Scientist: The target is a Streptomyces SseB protein N-terminal domain-containing protein: MFPEGTSVTEHDGGHVPEIDEDAREIPEPPEEVVEAARRLPDHWVSVPDPAWSGEGDSEDGNGGVPPEWAIPGRWRTDGTGEIVEWEDNEEYRPSPEARGWPTPNDPVDSAIQLAVTGYGPTGDVLRTLAAAKVAVLTAPDGGALAVLSAEDEPVVPVFTSPLYYRAVGNFAARLVPVAELVEQQLPDGYALYVNPSGPVGMVMDTEALVEEIGAQARGEERPAASGPGERAARSYTVAVPVGEAAPDATEHAGALVDTLPPTGDRSLE

The starting minibinder is: MASMEEKIMEYFDRLEEKGRLPEDEDELVLQGLLQLAIVPKPVTPSSDEEFERVAEEVREIVRRWRAERA

Computed backbone of the complex, before any changes:
Amino acid sequence: MFPEGTSVTEHDGGHVPEIDEDAREIPEPPEEVVEAARRLPDHWVSVPDPAWSGEGDSEDGNGGVPPEWAIPGRWRTDGTGEIVEWEDNEEYRPSPEARGWPTPNDPVDSAIQLAVTGYGPTGDVLRTLAAAKVAVLTAPDGGALAVLSAEDEPVVPVFTSPLYYRAVGNFAARLVPVAELVEQQLPDGYALYVNPSGPVGMVMDTEALVEEIGAQARGEERPAASGPGERAARSYTVAVPVGEAAPDATEHAGALVDTLPPTGDRSLE
Amino acid sequence: MASMEEKIMEYFDRLEEKGRLPEDEDELVLQGLLQLAIVPKPVTPSSDEEFERVAEEVREIVRRWRAERA
Repeated sequence: MFPEGTSVTEHDGGHVPEIDEDAREIPEPPEEVVEAARRLPDHWVSVPDPAWSGEGDSEDGNGGVPPEWAIPGRWRTDGTGEIVEWEDNEEYRPSPEARGWPTPNDPVDSAIQLAVTGYGPTGDVLRTLAAAKVAVLTAPDGGALAVLSAEDEPVVPVFTSPLYYRAVGNFAARLVPVAELVEQQLPDGYALYVNPSGPVGMVMDTEALVEEIGAQARGEERPAASGPGERAARSYTVAVPVGEAAPDATEHAGALVDTLPPTGDRSLE
Repeated sequence: MASMEEKIMEYFDRLEEKGRLPEDEDELVLQGLLQLAIVPKPVTPSSDEEFERVAEEVREIVRRWRAERA
């Protein structure tokens, strides 16, 4: 339910070459990779970006198996279990931290950064924004300043933190609850442009936001927080024997074969 | 500077085409300033003094743009 394709298409898994020194050609593996490598000679070993979690509600949870887009690359072990090679993954989509974006200033900023990079659900943006207060720039008549988006749609820029508000200049502004803004001050057909001065902003249609505001106002049961950071210590190390093209397929195929009864004189599958 | 003026005048053309052109000159100045701040390569004033200087430049752009359409 949360297409974010426009922002994803510019950084779809690519790495910018930055090799300046020989000592940096093989990135230093985390300790969990070193431990796995000792047990797995002649393998490719990888871990996902730390921002990826196997339990997102709308993103690719993938049954706890890291998707290719979340894996920065892989290390190769030799016959003694020593790490001897690194291979970038061209399909890797860097997380906000991997892109070098500043640490988020507030929960909405965090949710936006994760959602636009594919590491978090858009629902977290709705949930956090619905409960937030934002700075809104003031037009001379006292109303919210609105502009045209690049798509010629009317949008009202809003800022979730003073850093982002001040980054656009010395505009007059007021702090307003998002619920009040959307329900009482925004003309029909207008969207919010959240944090346009941040590393990435998000244009939010108000229909889903109104629904979320209503649900929160009714006190509907909210699931426990599902933020990816709560599970940062979880290990998702993946290892594939050197020479195999589809590592997860091989392991699953083996499991499937074990569950299928062998046929005597009938050949397998 | 000419690139900044061209971007702002193109934005004003879009406002006019969409029927959203404000009559208030101060509002149009603010919209022009904001366009500079939220594009992929922003030109954002670093101080209140610079903000007012850029605002005055945008005001002159507004007046030239309107004069061409009078």

All structures and binding effects here are computed, not measured.

The first step makes the binder substitutions E27→I, Q35→I and T44→A. E27, in helix 2, rests on target P140, while Q35 grazes target V147 and L148, and loop residue T44 grazes target A167 and V168. What happens?

Colleague: Predicted binding is much weaker than for the start, which remains our template, the best design so far. No reliable binding position emerges, so the cause is unclear.

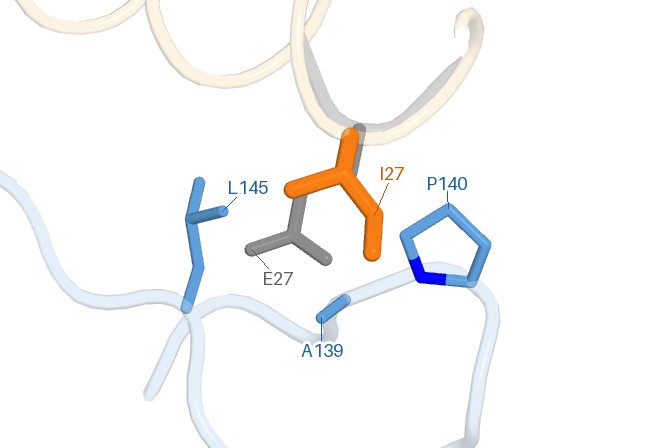
E27→I overlaid on the template's pose near target P140, with the old side chain gray, the new orange and target residues blue. Dashes in these pictures mark polar contacts in a single prediction; the text follows the consensus of the predictions, so the two can differ.

Scientist: What about K18→A and D24→G? K18, in helix 1, meets target D152, and loop residue D24 meets target P140.

Colleague: It scores level with the template and is not kept. A18 touches target L148 and G24 loses contact, so neither original side chain seems essential.

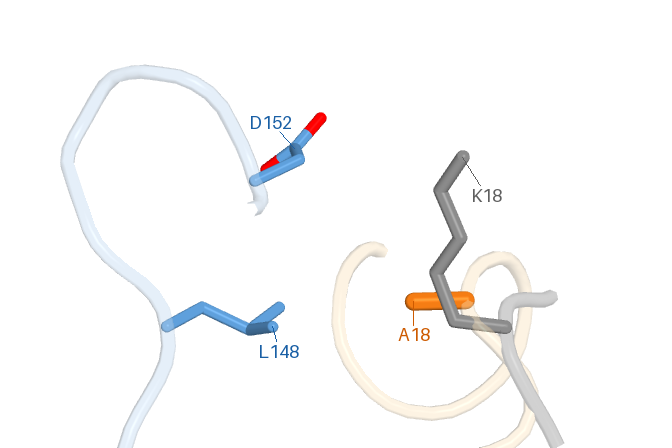
K18→A beside target L148 and D152.

Scientist: Next come L30→I, D48→V and F51→L. L30, in helix 2, contacts target P140, L145 and F171. From helix 3, D48 touches target N170 and F51 covers target G169 through F171.

Colleague: This scores below the template. The binder repositions, I30 loses target P140, V48 disengages and L51 moves to target A167. Leucine may cover that loop less well than a flat ring.

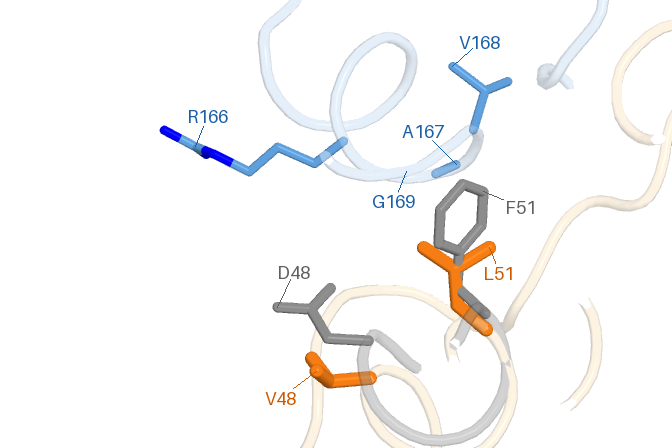
F51→L and D48→V near target R166 through G169, with the old binder overlaid on the new pose.

Scientist: And R14→F with D26→V? R14, in helix 1, forms a salt bridge with target D152 and a hydrogen bond to target S149's backbone. D26 skims target P140.

Colleague: Predicted binding is far weaker, with no dependable placement. Phenylalanine can make neither of arginine's polar bonds, a plausible cause, though D26 changes too.

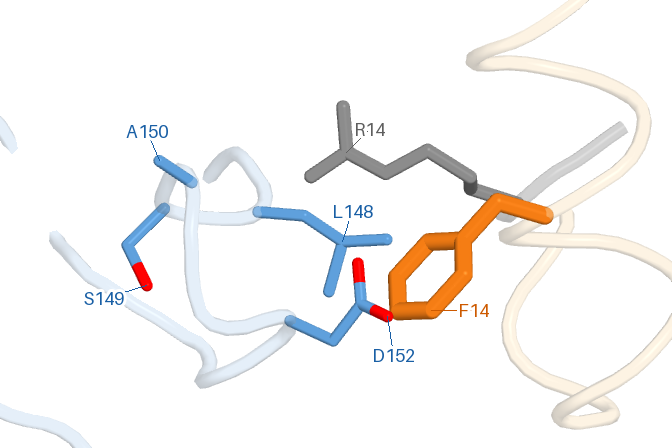
R14→F overlaid on the template's pose near target S149 and D152.

Scientist: Take Y11→L, E27→I and F51→Y. Y11, in helix 1, lies against target L148 and hydrogen-bonds to its backbone. E27 meets target P140, and F51 the target's G169–F171 loop.

Colleague: That scores far below the template. The modelled complex is too uncertain to show which change matters.

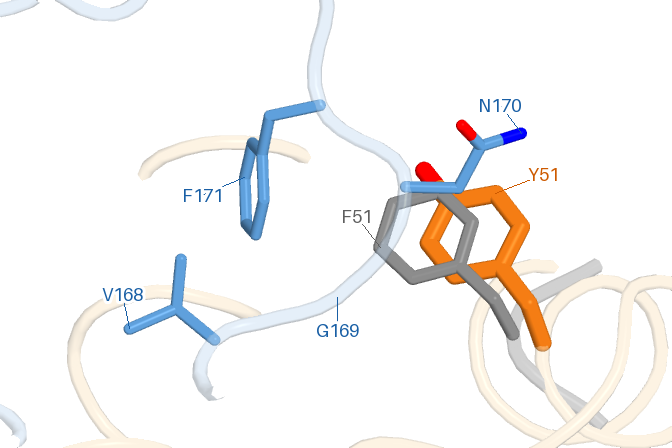
F51→Y overlaid on the template's pose near target G169 through F171.

Scientist: How about K18→L and D48→P, replacing residues that touch target D152 and N170, respectively?

Colleague: Predicted binding is essentially unchanged, and the template stays. L18 reaches target L148 and D152, while P48 brushes target N170. Neither charge appears necessary.

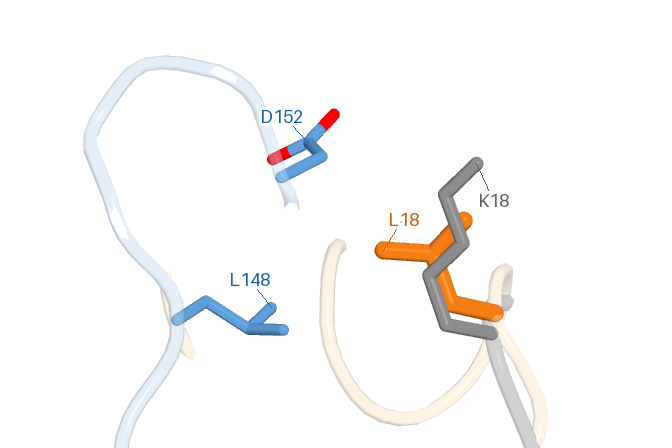
K18→L beside target L148 and D152.

Scientist: In helix 2, L33 touches target F171 and A37 touches target V168. What do L33→F and A37→K do?

Colleague: They weaken predicted binding. F33 keeps its partner, but K37 finds none, and binder L34 loses target V147 and F171. A charge may suit this hydrophobic patch poorly.

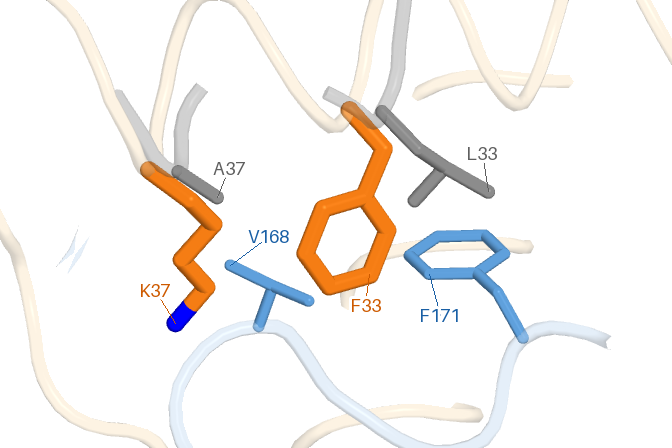
A37→K and L33→F near target V168 and F171.

Scientist: Consider R20→L and Q35→T. Loop residue R20 contacts target P154 and hydrogen-bonds to target Y190, while Q35 skims target V147 and L148.

Colleague: The pair scores above the template and replaces it. L20 keeps only target P154, and T35 makes no lasting contact. Elsewhere, binder Y11 gains target V147, L34 trades target V168 for L145, and K18 hydrogen-bonds to target D152's backbone. The benefit may come from neighbors settling differently.

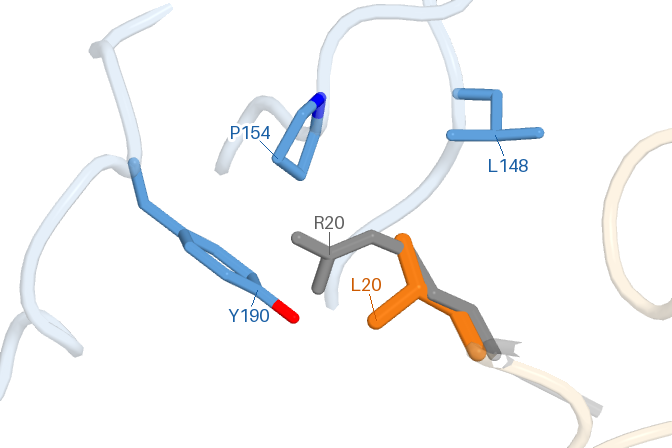
R20→L near target P154 and Y190.

Scientist: Now Y11→F, L30→Q and E57→R. Y11 touches target V147 and L148, bonding to the latter's backbone. L30 meets target P140, L145 and F171, and E57, in helix 3, has no partner.

Colleague: The result is about even, so none carries forward. F11 keeps both neighbors without the hydrogen bond, suggesting the ring matters more than the hydroxyl. Q30 loses target F171, and R57 stays unengaged.

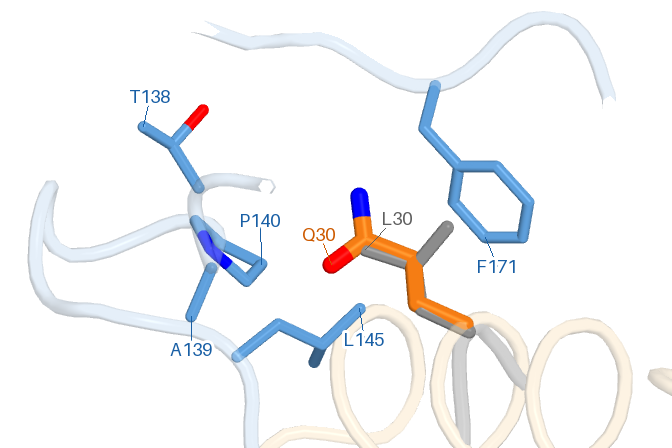
L30→Q near target P140, L145 and F171.

Scientist: What of R14→F, E27→V and F51→H? The originals meet target S149 and D152, P140, and G169 through F171, respectively.

Colleague: Predicted binding is much weaker, and the binder has no convincing position. Losing R14's salt bridge is again a suspect, among others.

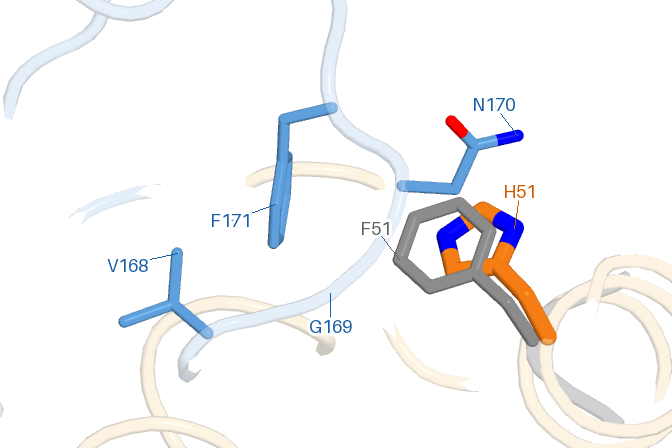
F51→H overlaid on the template's pose near target G169 through F171.

Scientist: Suppose we make E27→D, D48→E and F51→Y, where the old residues touch target P140, N170 and the G169–F171 loop, respectively.

Colleague: It scores far below the template, and the binder sits differently. D27 and E48 only graze their partners, while Y51 retains just target N170. Even conservative changes in length or polarity may upset this fit.

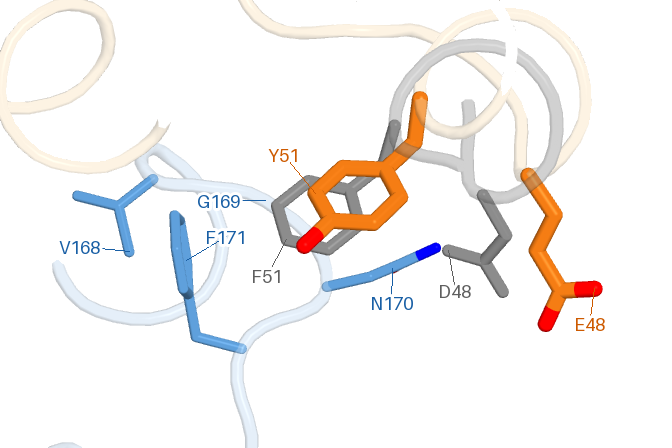
F51→Y and D48→E near target V168 through F171.

Scientist: Then K7→R, Q31→V and R64→K? Only Q31, in helix 2, engages the target, touching its V147 and hydrogen-bonding to its A146 backbone.

Colleague: Predicted binding is weaker. R7 and K64 remain unengaged, and V31 merely brushes target L145 through V147. Valine's short, nonpolar side chain cannot make that hydrogen bond, the likeliest explanation.

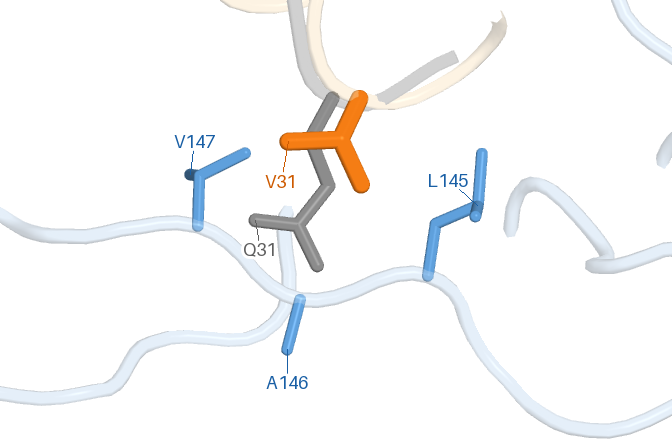
Q31→V beside target L145 through V147.

Scientist: And E27→H with P45→I? E27 rests on target P140, and loop residue P45 has no stable contact.

Colleague: The variant scores below the template. H27 touches target A139 and P140, but binder D24 and D26 lose that proline, and L20 loses target P154. I45 stays unengaged, though removing proline may loosen its loop.

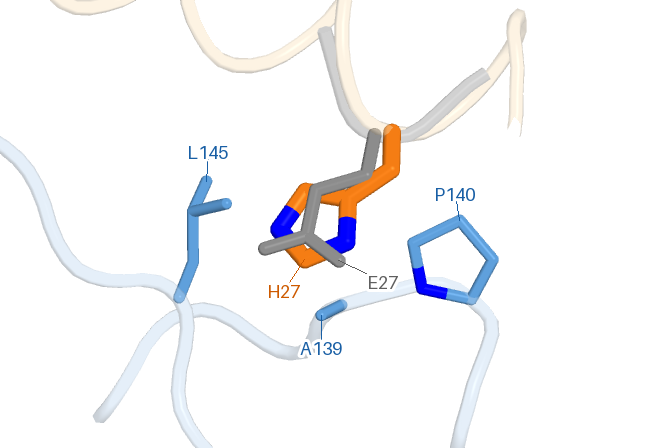
E27→H near target A139 and P140.

Scientist: What about L30→I, L33→F and A37→D? L30 touches target P140, L145 and F171, L33 shares that F171, and A37 meets target V168.

Colleague: Here predicted binding is far weaker, and the binder moves. I30 loses target P140, F33 adds target V168, and D37 makes no contact. A charge beside the hydrophobic patch may again be costly, though both companions also appeared in weaker designs.

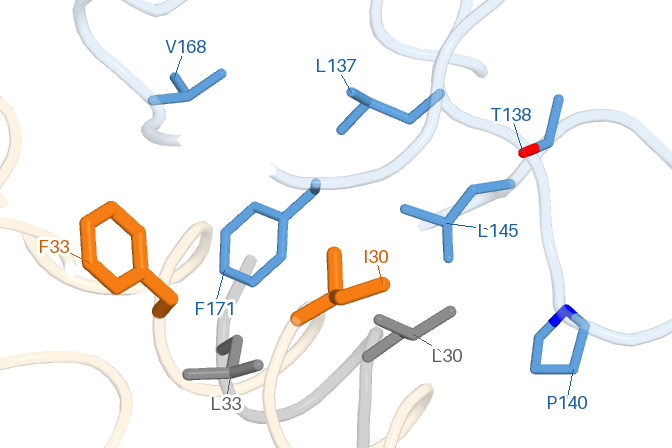
L30→I and L33→F near target L145, V168 and F171.

Scientist: Take L15→Y, E27→F and Q31→N. L15, in helix 1, touches target L148, E27 meets target P140, and Q31 bonds to target A146's backbone.

Colleague: These score far below the template, without a trustworthy complex. Asparagine might be too short for the bond, or the rings too bulky.

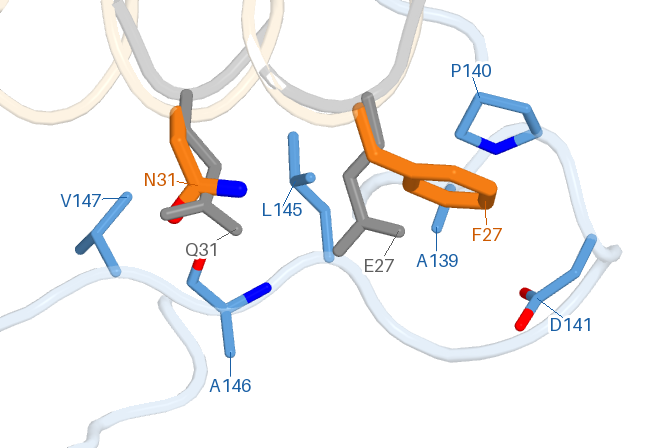
E27→F and Q31→N overlaid on the template's pose near target P140 and A146.

Scientist: How do L20→G, L30→Q and A37→Y fare? L20 touches target P154, L30 meets target P140, L145 and F171, and A37 contacts target V168.

Colleague: Predicted binding is stronger, making this the template. Q30 keeps target L145 and hydrogen-bonds to target T138's backbone. G20 loses contact, and Y37 only skims target V168 and F171, but binder I38 gains both, and V39 gains target V147. Better hydrophobic packing may help. Q30 appeared earlier without that bond or a gain, so it cannot take sole credit.

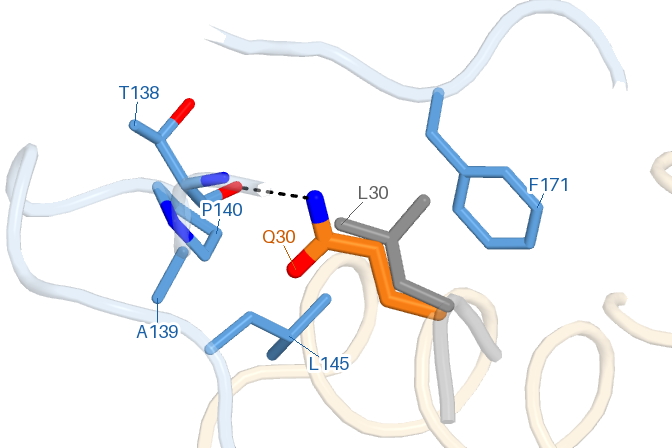
L30→Q near target T138 and L145.

Scientist: Now E27→F, L34→I and Y37→Q. E27 meets target P140, L34 in helix 2 touches target L145, V147 and F171, and Y37 skims target V168 and F171.

Colleague: It scores far below the template. F27 keeps its partner, I34 adds target L137 and V168, and Q37 touches that valine too. Yet binder I38 loses target V168 and F171, which may outweigh those additions.

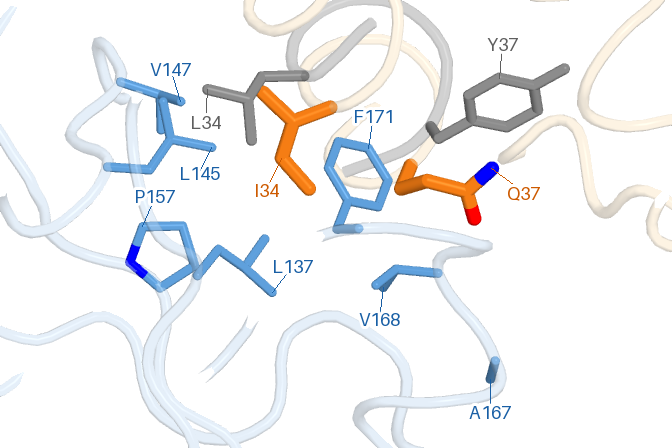
L34→I and Y37→Q near target L137, V168 and F171.

Scientist: And Y37→I with P45→I? Y37 grazes target V168 and F171, while P45 now lies against target V168 and G169.

Colleague: Predicted binding is much weaker. I37 contacts target V168 and F171 while binder I38 loses both, and I45 only brushes the target. Tyrosine may help by leaving that patch to I38, though losing proline could also explain the result.

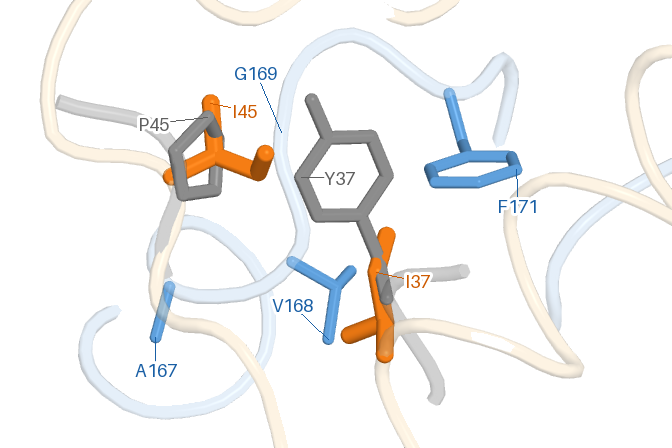
P45→I and Y37→I near target V168, G169 and F171.

Scientist: Which design is best overall?

Colleague: The one carrying R20→G, L30→Q, Q35→T and A37→Y, which scores far above the start and has a confidently predicted interface: MASMEEKIMEYFDRLEEKGGLPEDEDELVQQGLLTLYIVPKPVTPSSDEEFERVAEEVREIVRRWRAERA

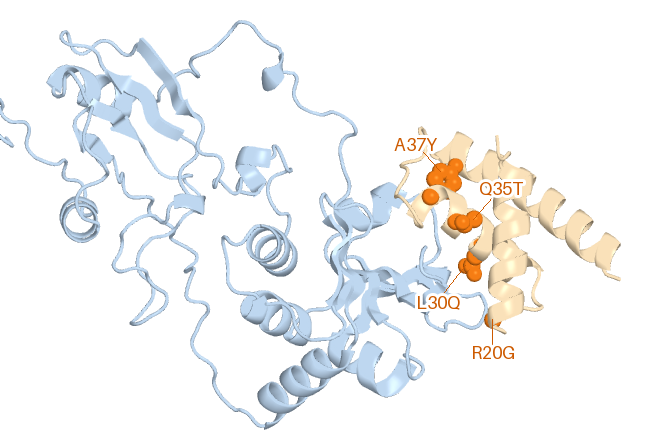
The final complex, with the target pale blue, the binder pale orange and side chains differing from the start as orange spheres.

Scientist: What does this target want from a binder?

Colleague: The predictions favor a hydrophobic center, with binder L33, L34 and I38 covering target L145, V147, V168 and F171. Binder L15 and an aromatic ring at 11 meet target L148, and F51 covers the target's G169–F171 loop. Binder V39, P42 and P45 extend this nonpolar surface.

Around it they favor polar side chains with enough reach: binder R14 for target D152 and S149, Q31 for target A146's backbone, and Q30 for target T138's. Binder T44 and E52 add hydrogen bonds to target A167 and N170. Binder positions 18, 20, 24 and 48 look more tolerant.

The predictions disfavor charge at binder position 37, isoleucine at 30 or 45, phenylalanine at 14 or 33, and replacing E27, Q31 or F51. Every step changes several residues together, so each of these preferences is an inference.